Interviewer: The starting design is an antibody Fv against a MIP18 family-like domain-containing protein.

The target is: MNNENFSLEDRIISILKSIYDPEIPVDIYELGLIYDIKISGKKVKITMTLTTPNCPVVESLPLEVKEKVESIQEIKEVNVVLTFDPPWSREFMSEEARLELGFL

The antibody is: VH: QVELVQSGAEVKKPGESLKISCKGSGYIFDESLIGWVRQAPGKGLEWMGEIDPGDGDTEYSPSFQGQVTISADKSISTAYLQWSSLKASDTAMYYCARTTLPSRSMDYWGQGTLVTVSS VL: DIALTQPASVSGSPGQSITISCTGTSSDIGRGNRLSWYQQHPGKAPKLMIYEVKKRPSGVSNRFSGSKSGNTASLTISGLQAEDEADYYCSSAAIIGARVVFGGGTKLTVL

Predicted starting complex, target first:
Amino acid sequence: MNNENFSLEDRIISILKSIYDPEIPVDIYELGLIYDIKISGKKVKITMTLTTPNCPVVESLPLEVKEKVESIQEIKEVNVVLTFDPPWSREFMSEEARLELGFL
Amino acid sequence: QVELVQSGAEVKKPGESLKISCKGSGYIFDESLIGWVRQAPGKGLEWMGEIDPGDGDTEYSPSFQGQVTISADKSISTAYLQWSSLKASDTAMYYCARTTLPSRSMDYWGQGTLVTVSS
Amino acid sequence: DIALTQPASVSGSPGQSITISCTGTSSDIGRGNRLSWYQQHPGKAPKLMIYEVKKRPSGVSNRFSGSKSGNTASLTISGLQAEDEADYYCSSAAIIGARVVFGGGTKLTVL
Repeated sequence: MNNENFSLEDRIISILKSIYDPEIPVDIYELGLIYDIKISGKKVKITMTLTTPNCPVVESLPLEVKEKVESIQEIKEVNVVLTFDPPWSREFMSEEARLELGFL
Repeated sequence: QVELVQSGAEVKKPGESLKISCKGSGYIFDESLIGWVRQAPGKGLEWMGEIDPGDGDTEYSPSFQGQVTISADKSISTAYLQWSSLKASDTAMYYCARTTLPSRSMDYWGQGTLVTVSS
Repeated sequence: DIALTQPASVSGSPGQSITISCTGTSSDIGRGNRLSWYQQHPGKAPKLMIYEVKKRPSGVSNRFSGSKSGNTASLTISGLQAEDEADYYCSSAAIIGARVVFGGGTKLTVL
């Protein structure tokens, strides 16, 4: 489905669904790594986590999120806030993600 | 130990302004969100919006966008809800609540501020 | 608009188990574990009973449990006691736009 007719919110979600954790073959949105998305004018704040604080992508994944979401023309700045409070758990995954990983 | 203490009950006339407050203690105020919830007499809970006191970012329910202003002063650990011109339909109990991510659950609530707007 | 539907009332006798349902209009229920339950006694502020679908805050009795299946979340109260008589609200929140929605509330009566 082309999301050209969707809100800025829907387009941000679509981008996040295109980004994968390098160790888990499910996108970061369905994996439950995105805790919050706030849009204020042309600025976006994304609060996210990683599956573990010692994840090797601790610097690169948040940067990928920032760069890809900033590619949206209406957005002037993305601030990505990394947090481990609460720590991520497998229960944060969507049912679809758990099915894809064979946890069902 | 976490407490949210709201300002006292208000009796107002239509057209008057009002600012009510919610003071947090027992936690690091600007590391959590503060939400505002309305409950009209005999009715259910309605989420009005929230503020991140750390950076001043607000979010409003569509039903309340443009109807109220949410603000905070993190130097005194206080959030505010204000009206520029009250209506009789603003008569309700107003709660503030500490809001946590990712669930946006409201784990601690103020005692409520009753606002009565009548001629 | 997200809408959460709860029964207007439920009742039970002391010692029984009862379940309060909360049904969303789409696959919004518990998305990203953003589902909570609140208890409100008359004249009091709401109290968080369940967050993240099934987790209990410290100090909440293990008689209270949460679950979900499809579009429906459930709050189950076992060993029903007189003090459980209250209004109960579910809530859900969107991951973007910060919109929290409460259900209409369920009045629990203990016979």

With each chain numbered sequentially, how does it sit?

Designer: Light-chain I95 and G97 form backbone hydrogen bonds with target strand residue I37, while light-chain I96 nestles among target isoleucines. Heavy-chain P102 rests against target Y35, P86 and F92. Salt bridges join heavy-chain E50 to target K38, heavy-chain D52 and D55 to target K45, and heavy-chain R104 to target D36. Every structure here is modeled, and every binding outcome is predicted from it, not measured.

Interviewer: What does light-chain R31F+R99Q do?

Designer: Expected affinity stays about the same. The phenylalanine keeps the contact with target Y29 and adds S94, but the glutamine gives up a salt bridge to target E9. The effects may cancel, or both may be small. The starting design remains the incumbent.

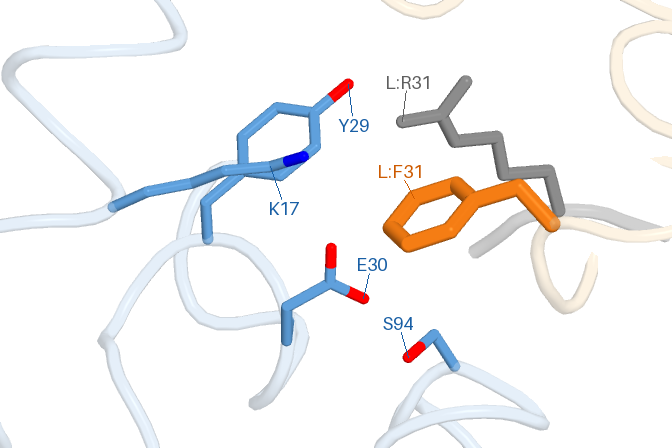
Light-chain R31F, with the old side chain gray, the new one orange, and target K17, Y29, E30 and S94 blue. The close-ups each come from a single predicted structure, whose polar contacts are dashed; the discussion ignores those that don't recur across predictions.

Interviewer: And heavy-chain P102V?

Designer: It is expected to reduce affinity sharply. Proline lies against target Y35, P86 and F92, whereas the mutant cannot be placed reliably. The ring may both fit that aromatic surface and hold the loop in shape.

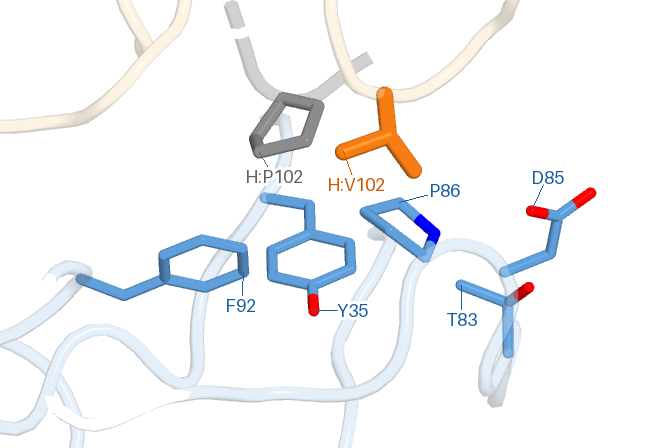
Heavy-chain P102V near target Y35, P86 and F92.

Interviewer: What about light-chain I96R?

Designer: A large reduction in affinity is expected. Isoleucine touches target E9, I12, I13, I37 and I39, a mostly hydrophobic patch that probably resists a long, charged side chain. The mutant has no dependable pose to confirm this.

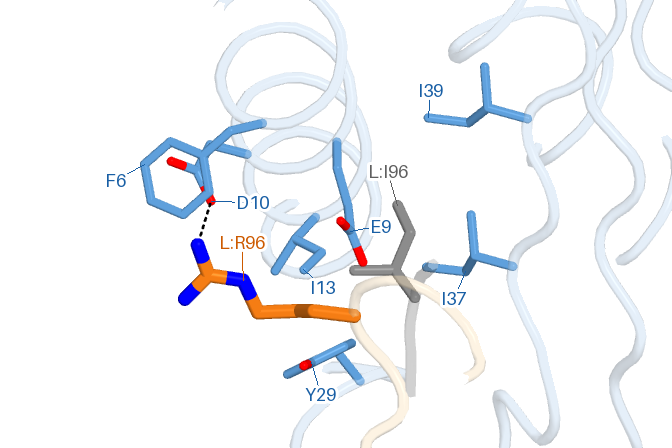
Light-chain I96R among target E9, I13, I37 and I39.

Interviewer: Heavy-chain G56S?

Designer: Predicted affinity is essentially unchanged. Neither glycine nor serine makes lasting contact with the target, and the mutation is not kept.

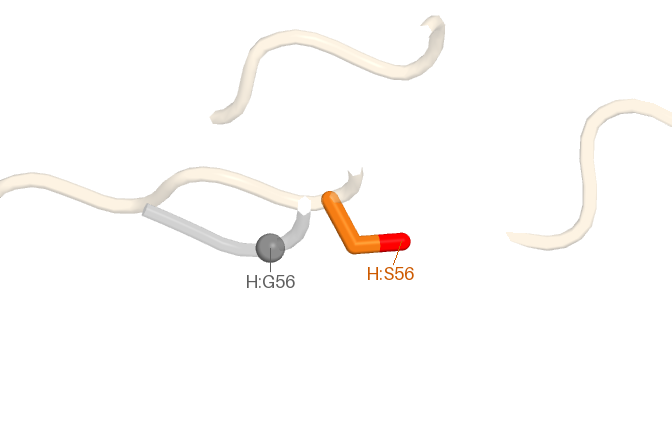
Heavy-chain G56S, with no target residue close enough to draw.

Interviewer: How does heavy-chain L33E + light-chain R99Y fare?

Designer: The pair is expected to reduce affinity. The leucine only grazes target K38, while the arginine pairs with target E9, a salt bridge tyrosine cannot make. The mutant's placement is uncertain, and neither mutation can be blamed alone.

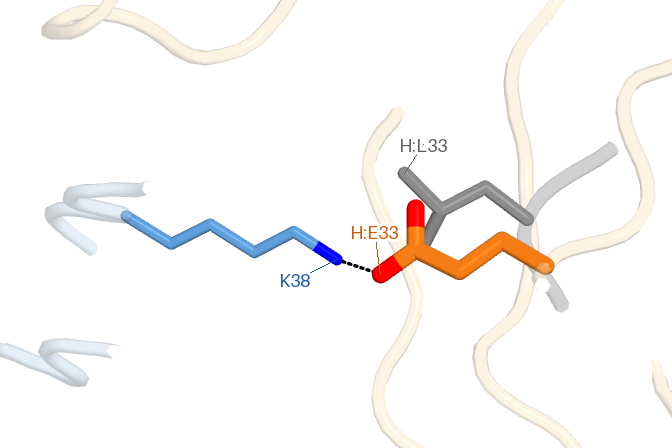
Heavy-chain L33E beside target K38.

Interviewer: And light-chain G30D+I96V?

Designer: This mutant is expected to enhance affinity and becomes the incumbent. Valine, smaller but still hydrophobic, keeps target E9, I13, I37 and I39 and lets go of I12. Light-chain position 30 has no stable contact either way. Elsewhere, heavy-chain D57 gains a salt bridge to target K45, and light-chain R31 leaves target Y29. The credit belongs to the pair.

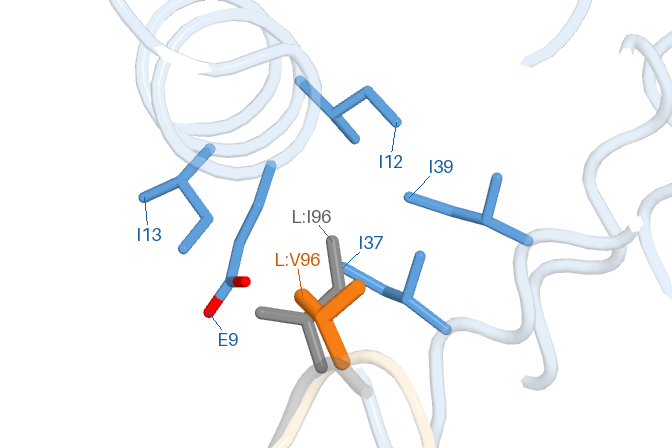
Light-chain I96V with target E9, I12, I13, I37 and I39.

Interviewer: What happens with heavy-chain E59R?

Designer: Affinity is expected to fall. Glutamate just brushes target K38 and I39. Arginine reaches target D36 for a salt bridge but also presses against K38, so repulsion between positive charges may outweigh the gain. Heavy-chain D57 also switches from target K45 to K38.

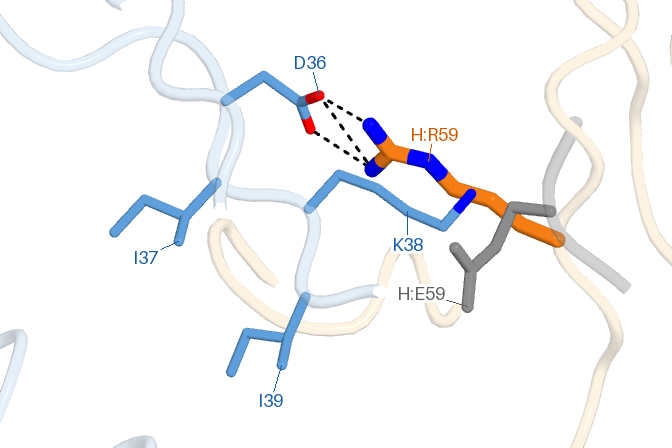
Heavy-chain E59R beside target D36, I37, K38 and I39.

Interviewer: Light-chain N33I?

Designer: It is expected to enhance affinity and is carried forward. In the incumbent, asparagine only skims target E91 and F92. Isoleucine settles against that phenylalanine, whose ring plausibly prefers a hydrocarbon neighbor to a polar amide.

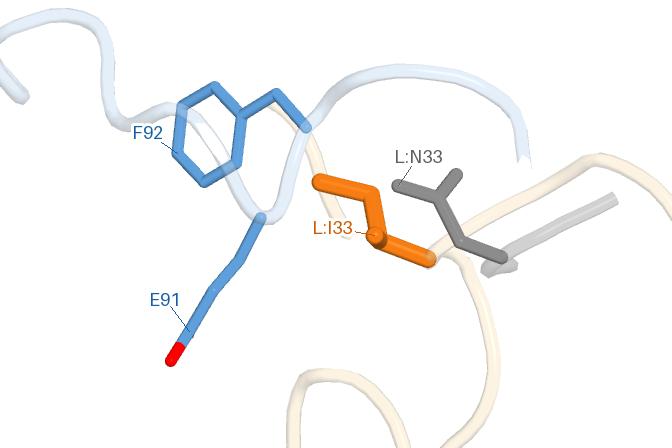
Light-chain N33I near target E91 and F92.

Interviewer: What does heavy-chain D52N do?

Designer: Expected affinity drops steeply. Asparagine is similar in size but uncharged, and the salt bridge to target K45 disappears, as does the one between heavy-chain E50 and target K38. Heavy-chain T58 gains a backbone hydrogen bond to target K38, but the charge appears to matter more.

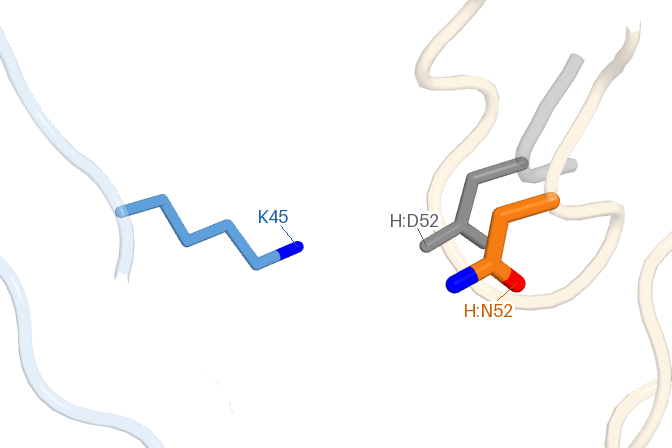
Heavy-chain D52N beside target K45.

Interviewer: And light-chain R99K?

Designer: That is expected to reduce affinity. Lysine trades arginine's partner, target E9, for D36 and the I37 backbone. Meanwhile heavy-chain E50 loses target K38, and light-chain R34 loses its hydrogen bond to target Y35. Since the earlier glutamine mutant also gives up that arginine's salt bridge, these knock-on changes may be the cost.

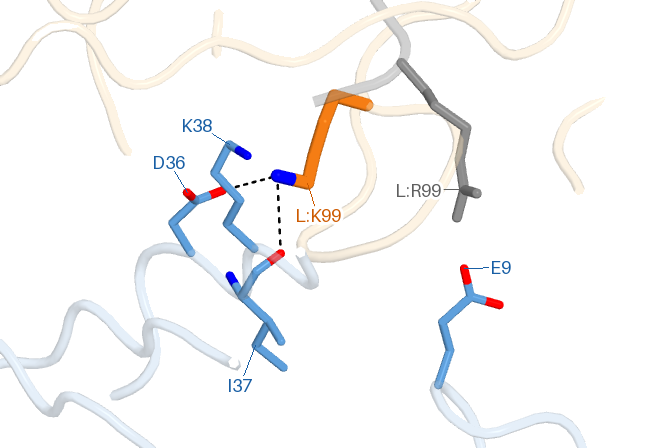
Light-chain R99K with target E9, D36, I37 and K38.

Interviewer: How about heavy-chain D57S?

Designer: Enhanced affinity is expected, making this the incumbent. Serine gives up a salt bridge to target K45 and lies against K38, while light-chain I95 shifts from target I34 onto D36 and I37. With heavy-chain D52 and D55 already serving target K45, another acid may simply crowd them.

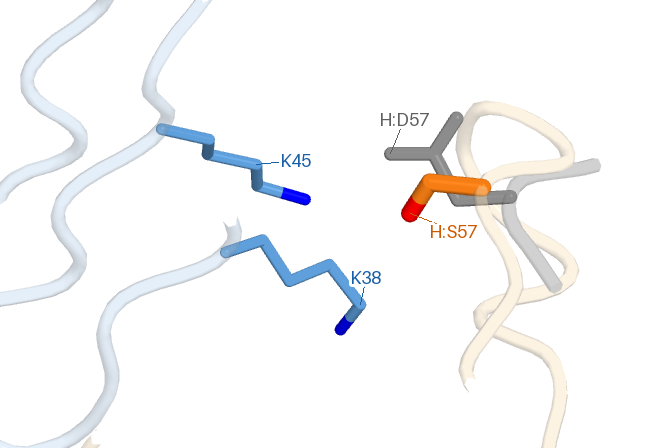
Heavy-chain D57S near target K38 and K45.

Interviewer: What of heavy-chain S57D + light-chain I33P?

Designer: Together they are expected to reduce affinity greatly. Aspartate returns to target K45, undoing the previous step. Proline loses the contact with target F92, and neighboring light-chain R34 loses its bond to the target Y35 backbone, perhaps because proline distorts the loop. Both mutations probably contribute.

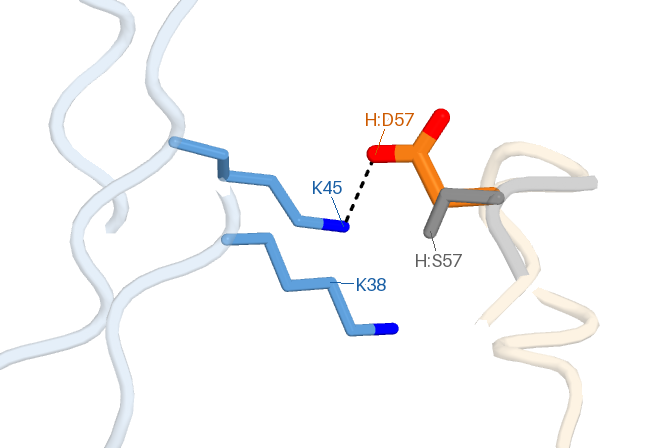
Heavy-chain S57D near target K38 and K45.

Interviewer: Heavy-chain R104Q?

Designer: The prediction is a large reduction in affinity. Arginine forms a salt bridge with target D36, which glutamine hardly reaches. Heavy-chain E50 now sits close to that aspartate, suggesting that the arginine also offsets neighboring negative charges.

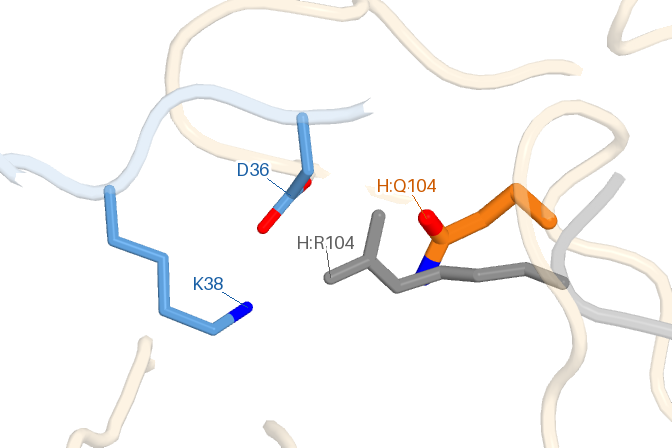
Heavy-chain R104Q beside target D36 and K38.

Interviewer: And heavy-chain E50R+S57I?

Designer: This mutant is expected to reduce affinity markedly. The glutamate has no persistent contact in the incumbent, and arginine only grazes target K38, which isoleucine touches as serine does. The larger changes are indirect: heavy-chain D52 abandons target K45 for K38, and light-chain R34 loses target Y35. A disturbed charge network is a plausible cause, though the mutations cannot be separated.

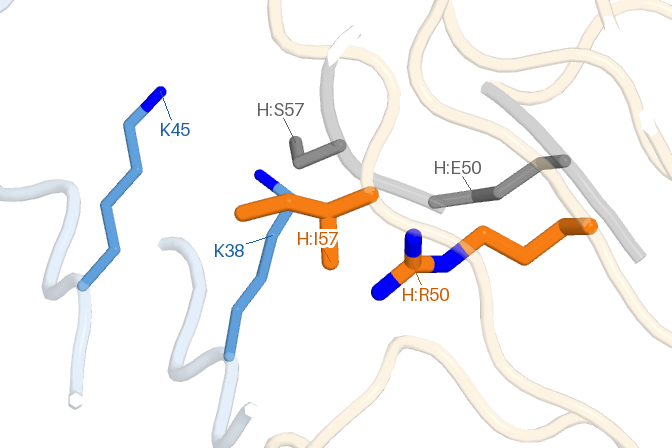
Heavy-chain E50R+S57I with target K38 and K45.

Interviewer: What does light-chain E52M+I95M do?

Designer: Affinity is expected to fall a long way. Light-chain M52 removes an acid near target E91 and touches F92, which looks helpful. Light-chain M95 keeps target Y29 and the backbone bond to I37, but loses the close fit against D36 and I37. Isoleucine's branched shape may suit that strand better, although the pair leaves this unresolved.

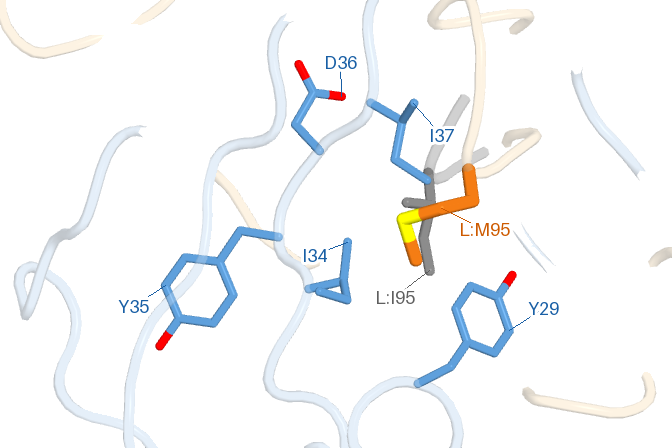
Light-chain I95M with target Y29, I34, Y35, D36 and I37.

Interviewer: How about heavy-chain G56S + light-chain K54S?

Designer: Expected affinity holds about level, so the incumbent stays. The lysine makes only glancing contact with target E91, and neither serine engages the target.

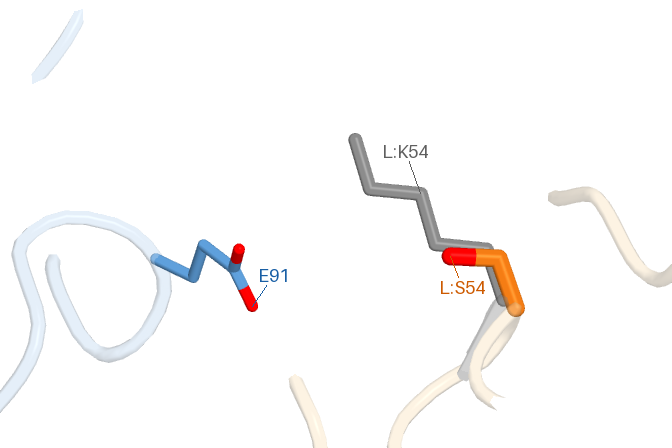
Light-chain K54S near target E91.

Interviewer: Which design comes out best?

Designer: The one carrying heavy-chain D57S and light-chain G30D+N33I+I96V, which is expected to enhance affinity greatly over the start and has a confidently modeled interface.

Its sequence is: VH: QVELVQSGAEVKKPGESLKISCKGSGYIFDESLIGWVRQAPGKGLEWMGEIDPGDGSTEYSPSFQGQVTISADKSISTAYLQWSSLKASDTAMYYCARTTLPSRSMDYWGQGTLVTVSS VL: DIALTQPASVSGSPGQSITISCTGTSSDIDRGIRLSWYQQHPGKAPKLMIYEVKKRPSGVSNRFSGSKSGNTASLTISGLQAEDEADYYCSSAAIVGARVVFGGGTKLTVL

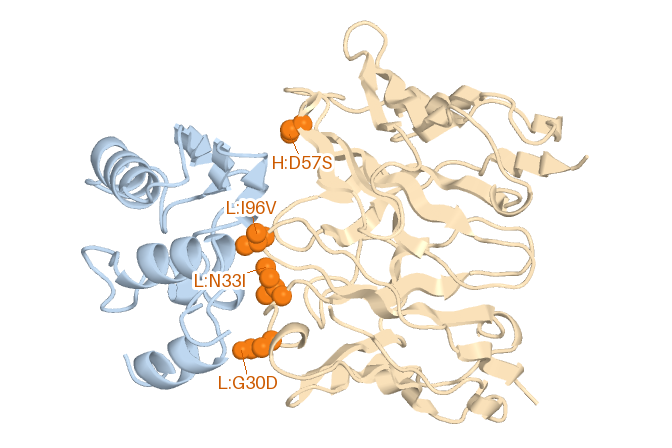
The final complex, with the target pale blue, the antibody pale orange, and side chains that differ from the start as orange spheres.

Interviewer: So what does this target want from a binder?

Designer: The predictions favor backbone pairing with target I37 through light-chain I95 and G97, supported by compact hydrophobic side chains: light-chain I95 along the strand, light-chain V96 by target I37 and I39, light-chain I33 on target F92, and heavy-chain P102 against target Y35, P86 and F92.

They also favor specific charge pairs: heavy-chain D52 and D55 with target K45, heavy-chain R104 with target D36 and, less decisively, light-chain R99 with target E9. More salt bridges are not automatically better, since heavy-chain position 57 prefers serine to aspartate.

They argue against arginine in the isoleucine patch or beside target K38, against neutralizing heavy-chain D52 or R104, and against replacing heavy-chain P102 with valine.